The target is a DUF86 domain-containing protein from Cyanophyceae.

Target sequence: MAFLIENYDELMALHRVVMEAKFSVEPNDPVIQGSPFVSTIANQVVEALIEMEVEKEGETSRLKWQEWRKLSPERREYQIIQAKLKSNTSWKTWNFDQQVKYVKDLASPLQVADELISNFLN

Starting nanobody, numbered sequentially along the chain: EVQLVESGGGLVQPGGSLRLSCAASGGTFSGGVMGWFRQAPGKEREFVAAINASDGTTAYADSVKGRFTISADNSKNTAYLQMNSLKPEDTAVYYCAKLELFRDDDWGQGTLVTVSS

All structures and binding outcomes described here are computed, and none has been measured.

## Candidate 1

Together, Ile51→Trp and Leu101→Trp push predicted binding sharply downward from the starting design, which remains the incumbent, or best design so far. The binder's Leu101, in CDR3, rests against the target's Lys64, Trp65 and Trp68, while Ile51 in CDR2 only grazes the target's Leu63. The candidate cannot be placed reliably on the target. Either bulky indole ring could be responsible.

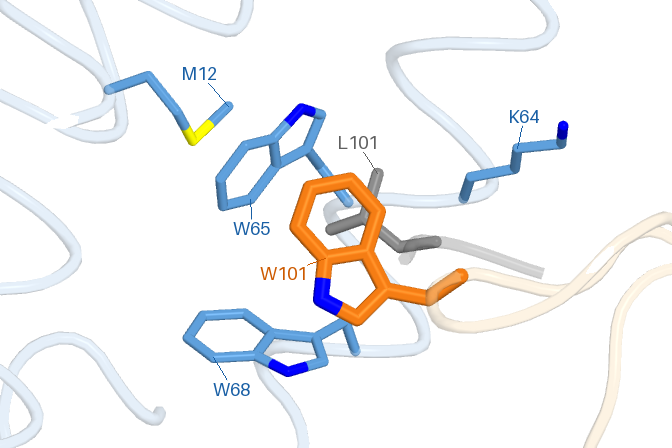
Leu101→Trp beside the target's Met12, Lys64, Trp65 and Trp68, with the old side chain gray, the new one orange and target residues blue. In every panel, a dashed line is a polar contact in that particular model; only those that persist from model to model count as bonds in the text.

## Candidate 2

If the binder takes on Ser54→Gln, its engagement with the target is expected to be severely impaired. Ser54 in CDR2 hydrogen-bonds to the target's Glu67 and Lys70, whereas the glutamine variant has no dependable bound arrangement. Glutamine can also form hydrogen bonds, but its extra length probably does not suit this spot.

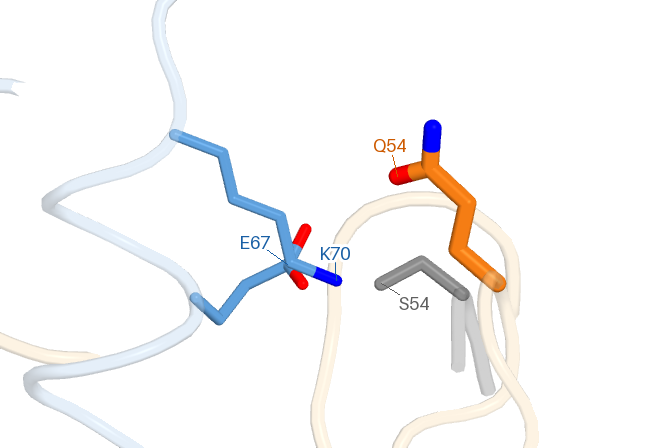
Ser54→Gln beside the target's Glu67 and Lys70.

## Candidate 3

With Gly32→Asp and Phe102→Leu, the modelled interaction is strongly disfavoured, and the binder's placement becomes uncertain. Phe102 in CDR3 lies against the target's Met12, Trp65 and Trp68, a patch well suited to an aromatic ring that leucine lacks. Gly32 in CDR1 brushes the target's Glu67, which might repel an aspartate. The two effects cannot be separated.

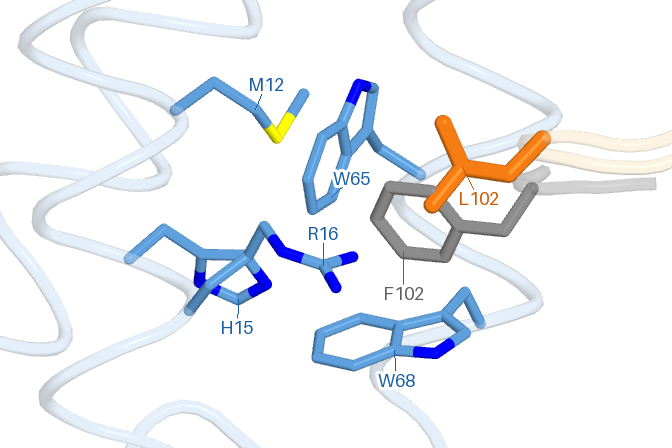
Phe102→Leu beside the target's Met12, His15, Arg16, Trp65 and Trp68.

## Candidate 4

Judged against the incumbent, the variant carrying Gly31→Asp and Leu99→Tyr has a far looser predicted hold. Leu99 in CDR3 sits against the target's Thr60 and Lys64, and Gly31 in CDR1 lies at the edge of the target's Glu67. No reliable complex emerges, so crowding by tyrosine and repulsion of aspartate are only possible explanations.

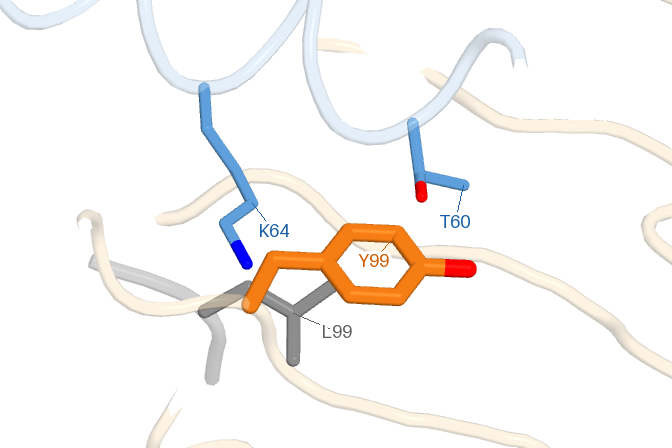
Leu99→Tyr beside the target's Thr60 and Lys64.

## Candidate 5

The pair Asn52→Gly and Leu101→Gln pushes computed binding upward, and both replacements enter the incumbent. Asn52 in CDR2 gives up its hydrogen bond to the target's Glu67, but the backbones of the binder's Ala53 and Ser54 now bond to that residue. Removing the side chain may let the loop settle around the carboxylate, although this also leaves the binder's Asp55 near a like charge.

Gln101 keeps leucine's contacts with the target's Lys64, Trp65 and Trp68, so that site accepts a polar group. Neither replacement can be credited alone.

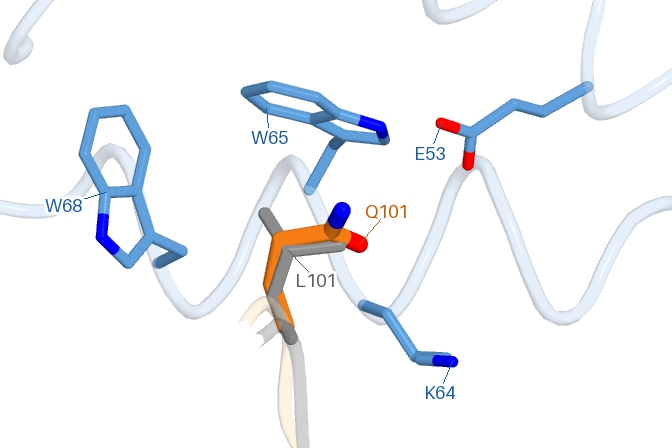
Leu101→Gln beside the target's Glu53, Lys64, Trp65 and Trp68.

## Candidate 6

If the binder takes on Asp55→Leu, its engagement is predicted to be enhanced, and this candidate becomes the incumbent. In place of an acid close to the target's Glu67, CDR2 now offers a leucine that lies against the target's Gln66 and Glu67 and hydrogen-bonds to Glu67 through its backbone. Relief of repulsion and added packing plausibly both contribute. Elsewhere, the binder's Ala59 gains contact with the target's Leu63, while its Val33 loses contact with Glu67.

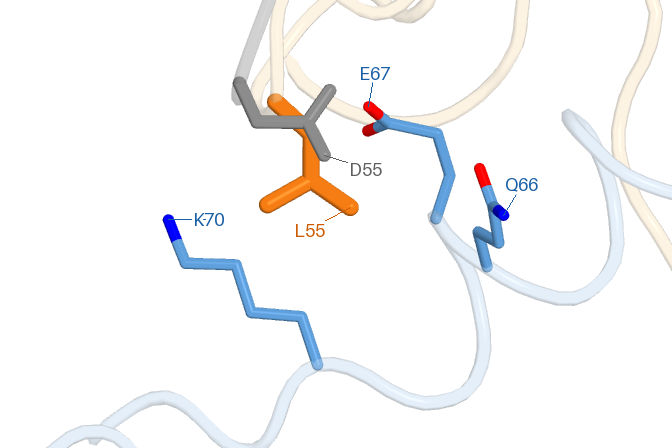
Asp55→Leu beside the target's Gln66, Glu67 and Lys70.

## Candidate 7

Under Val33→Thr and Thr57→Gln, the predicted interaction is disfavoured. In CDR1, Val33 touches the target's Leu63 and Lys64; threonine keeps only Leu63 and adds a hydrogen bond to its backbone. In CDR2, Thr57 rests on Leu63, but glutamine merely skims it and the target's Gln66. The binder's Ala59 also loses Leu63. The new bond apparently does not repay the thinner packing around this hydrophobic residue.

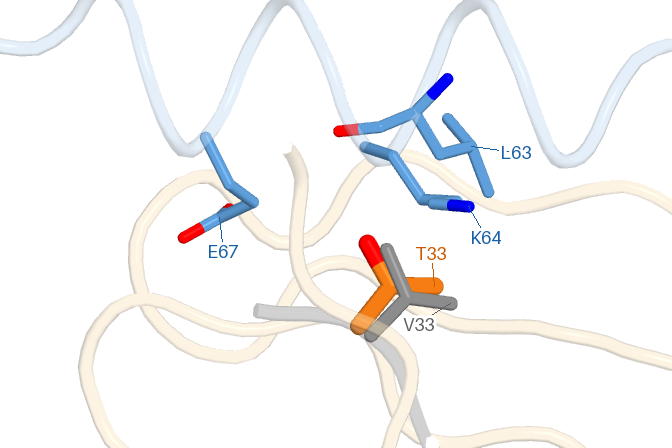
Val33→Thr beside the target's Leu63, Lys64 and Glu67.

## Candidate 8

With Ala53→Leu and Gln101→Pro, the modelled hold is much looser than the incumbent's. Leu53 in CDR2 retains alanine's backbone hydrogen bond to the target's Glu67, though the binder's Leu55 stops packing against that residue. Pro101 keeps the target's Lys64 and Trp68 but loses Trp65. Proline's short reach and constrained backbone may distort CDR3, but this pair alone cannot establish the cause.

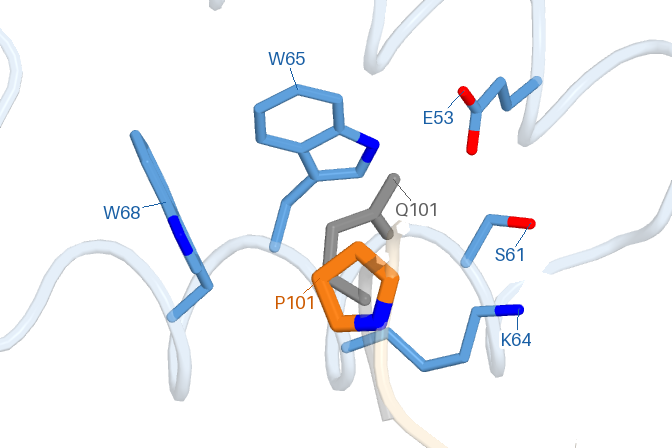
Gln101→Pro beside the target's Glu53, Ser61, Lys64, Trp65 and Trp68.

## Candidate 9

Combining Ala53→Lys and Leu99→Glu moves predicted binding downward. Lys53 preserves the backbone bond to the target's Glu67 without adding a salt bridge. Glu99 still touches the target's Lys64, also without a salt bridge, and loses leucine's contact with the target's Thr60. The charges therefore seem to bring nothing that offsets the lost packing.

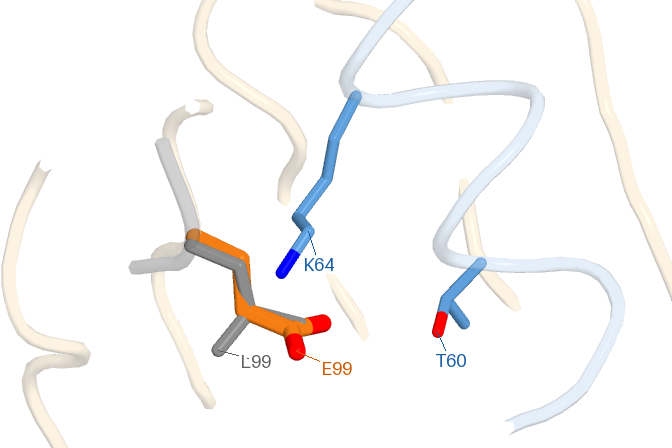
Leu99→Glu beside the target's Thr60 and Lys64.

## Candidate 10

If the binder takes on Ser54→Gly and Leu55→Asp, its computed engagement is greatly impaired. Gly54 keeps the backbone bond to the target's Glu67 but lacks serine's side-chain bond. Asp55 forms a salt bridge with the target's Lys70, yet returns a negative charge beside Glu67 and forfeits leucine's packing and backbone bond. The binder's Ala59 also leaves the target's Leu63. The salt bridge appears to be poor compensation.

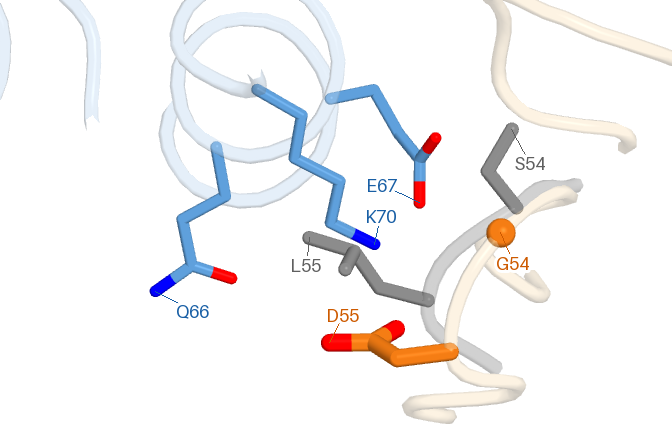
Leu55→Asp and Ser54→Gly beside the target's Gln66, Glu67 and Lys70.

## Candidate 11

Under Leu99→Asn and Asp105→Gln, interaction with the target is predicted to be heavily disfavoured. Like glutamate, asparagine at binder position 99 keeps the target's Lys64 and loses Thr60, suggesting that a polar side chain serves this spot poorly. Position 105 in CDR3 has no consistent target contact before or after, so any contribution it makes is not apparent from the interface.

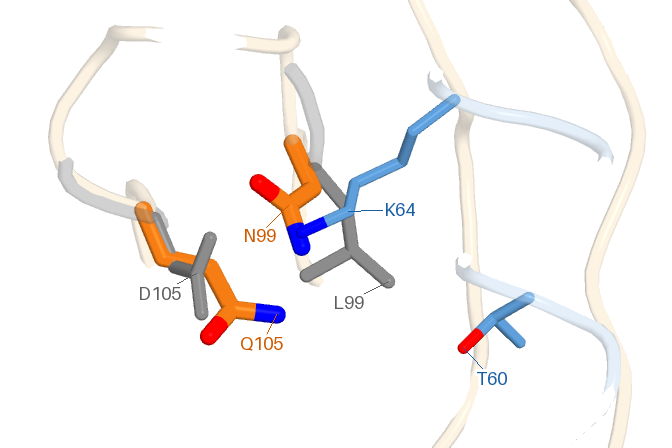
Leu99→Asn and Asp105→Gln, with the target's Thr60 and Lys64.

## Candidate 12

Relative to the incumbent, Gly31→Thr with Leu55→Asp gives a looser predicted hold. Thr31, like glycine, only brushes the target's Glu67. Asp55 again trades leucine's contacts for a salt bridge to the target's Lys70 and a like charge near Glu67, and the binder's Ala59 again loses the target's Leu63. The decline is smaller than in candidate 10, which hints that the Ser54 hydroxyl retained here is useful.

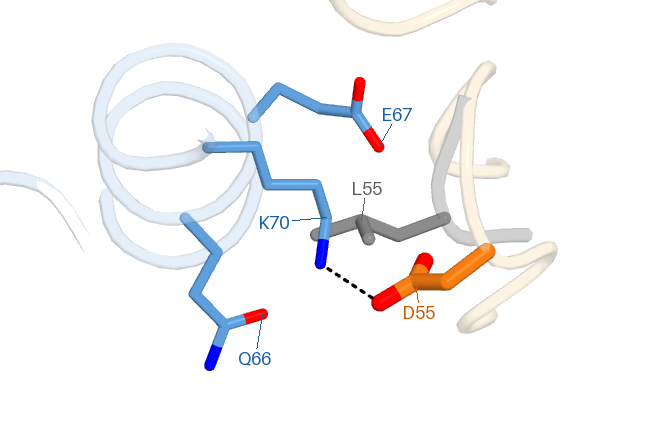
Leu55→Asp beside the target's Gln66, Glu67 and Lys70.

## Candidate 13

Together, Ala53→Leu and Arg103→Lys raise modelled binding, and both pass into the incumbent. Leu53 keeps the backbone bond to the target's Glu67, and the binder's Gly32 gains one, while its Leu55 stops packing against that residue. Neither arginine nor lysine at CDR3 position 103 touches the target consistently.

The gain may reflect a small loop adjustment around Glu67, but cannot be assigned to either replacement. Because candidate 8 also contains Leu53, proline now looks the likelier cause of that earlier decline.

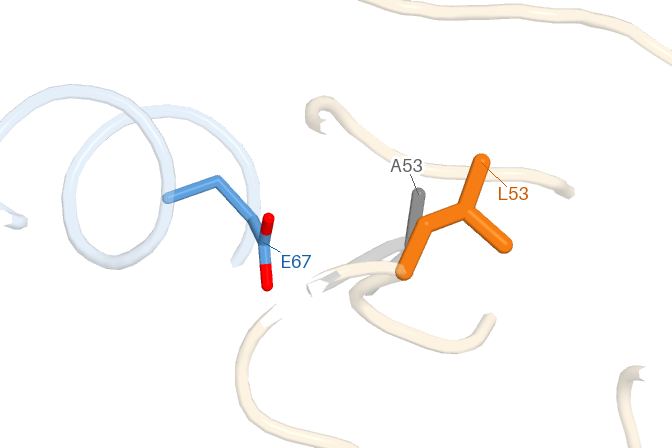
Ala53→Leu beside the target's Glu67.

## Candidate 14

If the binder takes on Leu99→Glu alone, its engagement is expected to be impaired. As in candidate 9, glutamate keeps contact with the target's Lys64, forms no salt bridge and loses Thr60. This isolated replacement supports the inference that nonpolar packing across both residues is worth more than an opposite charge near the lysine.

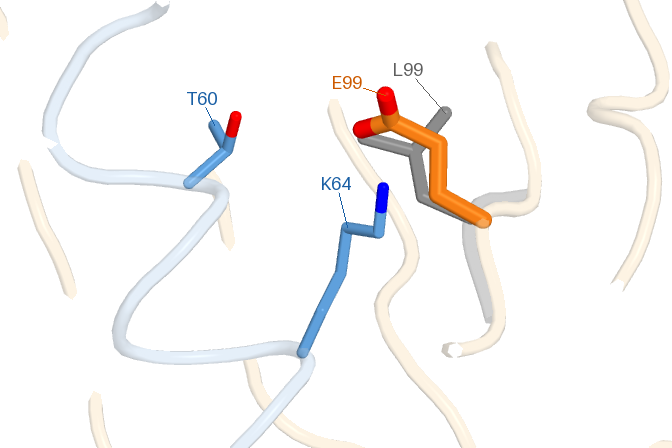
Leu99→Glu beside the target's Thr60 and Lys64.

## Candidate 15

With Ile51→Leu and Gly52→Asp, the predicted interaction is strongly disfavoured. Both CDR2 residues in the incumbent lightly touch the target's Leu63, and Gly52 also borders the target's Glu67. The candidate adopts no trustworthy bound position. Aspartate would add bulk and negative charge beside the glutamate, though an effect of Leu51 cannot be excluded.

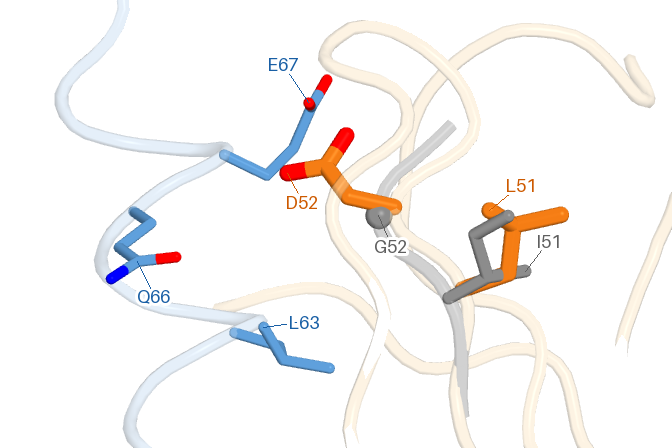
Gly52→Asp and Ile51→Leu beside the target's Leu63, Gln66 and Glu67.

## Candidate 16

Compared with the incumbent, the Gly52→Phe variant has a far looser computed hold. Where glycine made only glancing contact, the ring lies against the target's Leu63, Gln66, Glu67 and Lys70. However, the binder's Leu53 loses its backbone bond to Glu67, its Val33 moves from the target's Lys64 to Glu67, and framework Phe47 shifts from the target's Thr60 to Leu63 as framework Phe37 takes up Thr60. The ring seems to wedge the binder into a poorer position despite its added contacts.

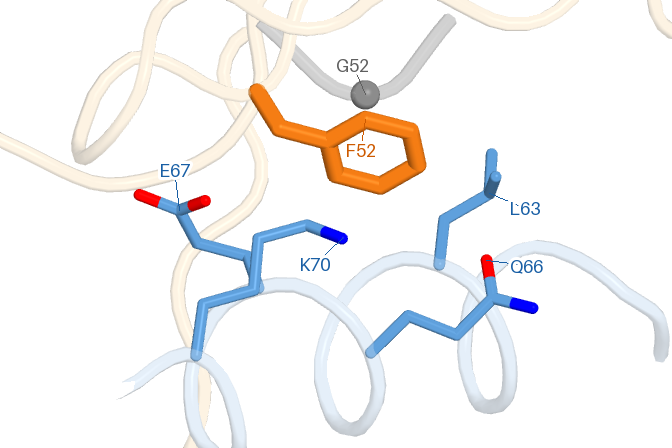
Gly52→Phe beside the target's Leu63, Gln66, Glu67 and Lys70.

## Candidate 17

The replacements Val33→Tyr and Thr58→Met drive predicted binding steeply downward. Val33 fits against the target's Leu63 and Lys64, while Thr58 in CDR2 makes only marginal contact with Leu63. The complex can no longer be modelled with confidence. Tyrosine may be too large for valine's space, but methionine could also contribute.

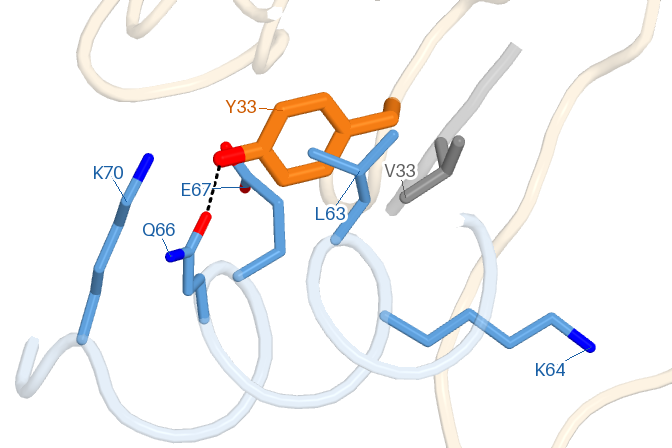
Val33→Tyr beside the target's Leu63, Lys64, Gln66, Glu67 and Lys70.

## Candidate 18

If the binder takes on Ala59→Asn and Leu99→Trp, its modelled engagement is severely impaired. Asn59 in CDR2 still meets the target's Leu63, and Trp99 still meets the target's Thr60 and Lys64. The binder's Leu55 gains the target's Lys70, while framework Phe47 loses Thr60. The larger side chains may displace the binder, but these contacts do not fully explain so large a decline.

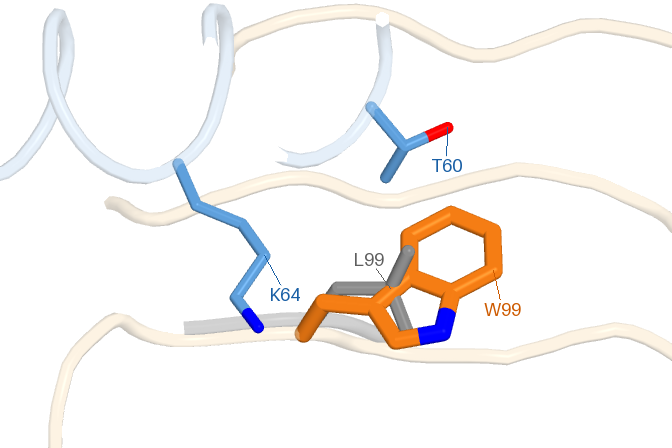
Leu99→Trp beside the target's Thr60 and Lys64.

## The resulting design

Candidate 13 is the best design overall, carrying Asn52→Gly, Ala53→Leu, Asp55→Leu, Leu101→Gln and Arg103→Lys. Its interface is modelled with confidence, and it is predicted to bind far better than the starting nanobody.

Final sequence: EVQLVESGGGLVQPGGSLRLSCAASGGTFSGGVMGWFRQAPGKEREFVAAIGLSLGTTAYADSVKGRFTISADNSKNTAYLQMNSLKPEDTAVYYCAKLEQFKDDDWGQGTLVTVSS

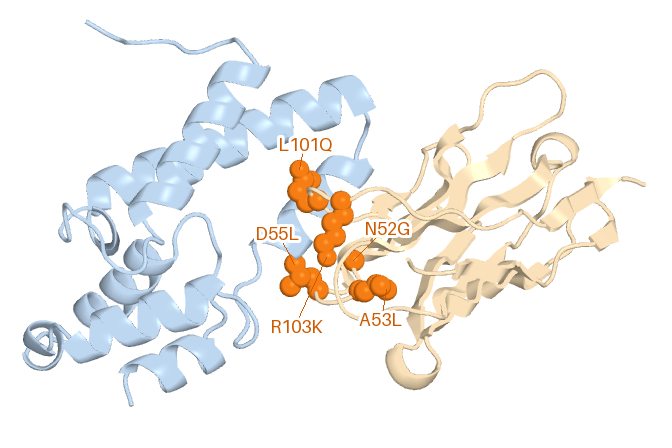
The whole final complex, with the target pale blue, the binder pale orange and side chains that differ from the start as orange spheres.

## What the predictions favour

The predictions favour a binder that surrounds the target's helical Glu67 with hydrogen bonds, here from the backbones of binder residues 32, 53, 54 and 55 and the Ser54 hydroxyl. The preferred CDR2 has glycine at 52, a short polar serine at 54 and an uncharged leucine at 55. Position 53 bonds through its backbone and accommodates leucine.

Along the same target helix, compact, largely nonpolar side chains are favoured. The binder's Val33, Thr57 and Ala59 cover the target's Leu63, while Leu99 spans the target's Thr60 and Lys64, with framework Phe47 also on Thr60. Every candidate that replaces Leu99, whether with a polar or an aromatic residue, fares worse. The target's Trp65 and Trp68 are met by the binder's Phe102, which also reaches the target's Met12, and by a flexible side chain at 101, either glutamine or leucine.

The predictions argue against acids near the target's Glu67, even with a salt bridge to Lys70, and against a bulky ring at binder position 52 or a long side chain at 54. Large aromatics at 33, 99 or 101 and proline at 101 also look unfavourable, although each appears only in combination with another replacement.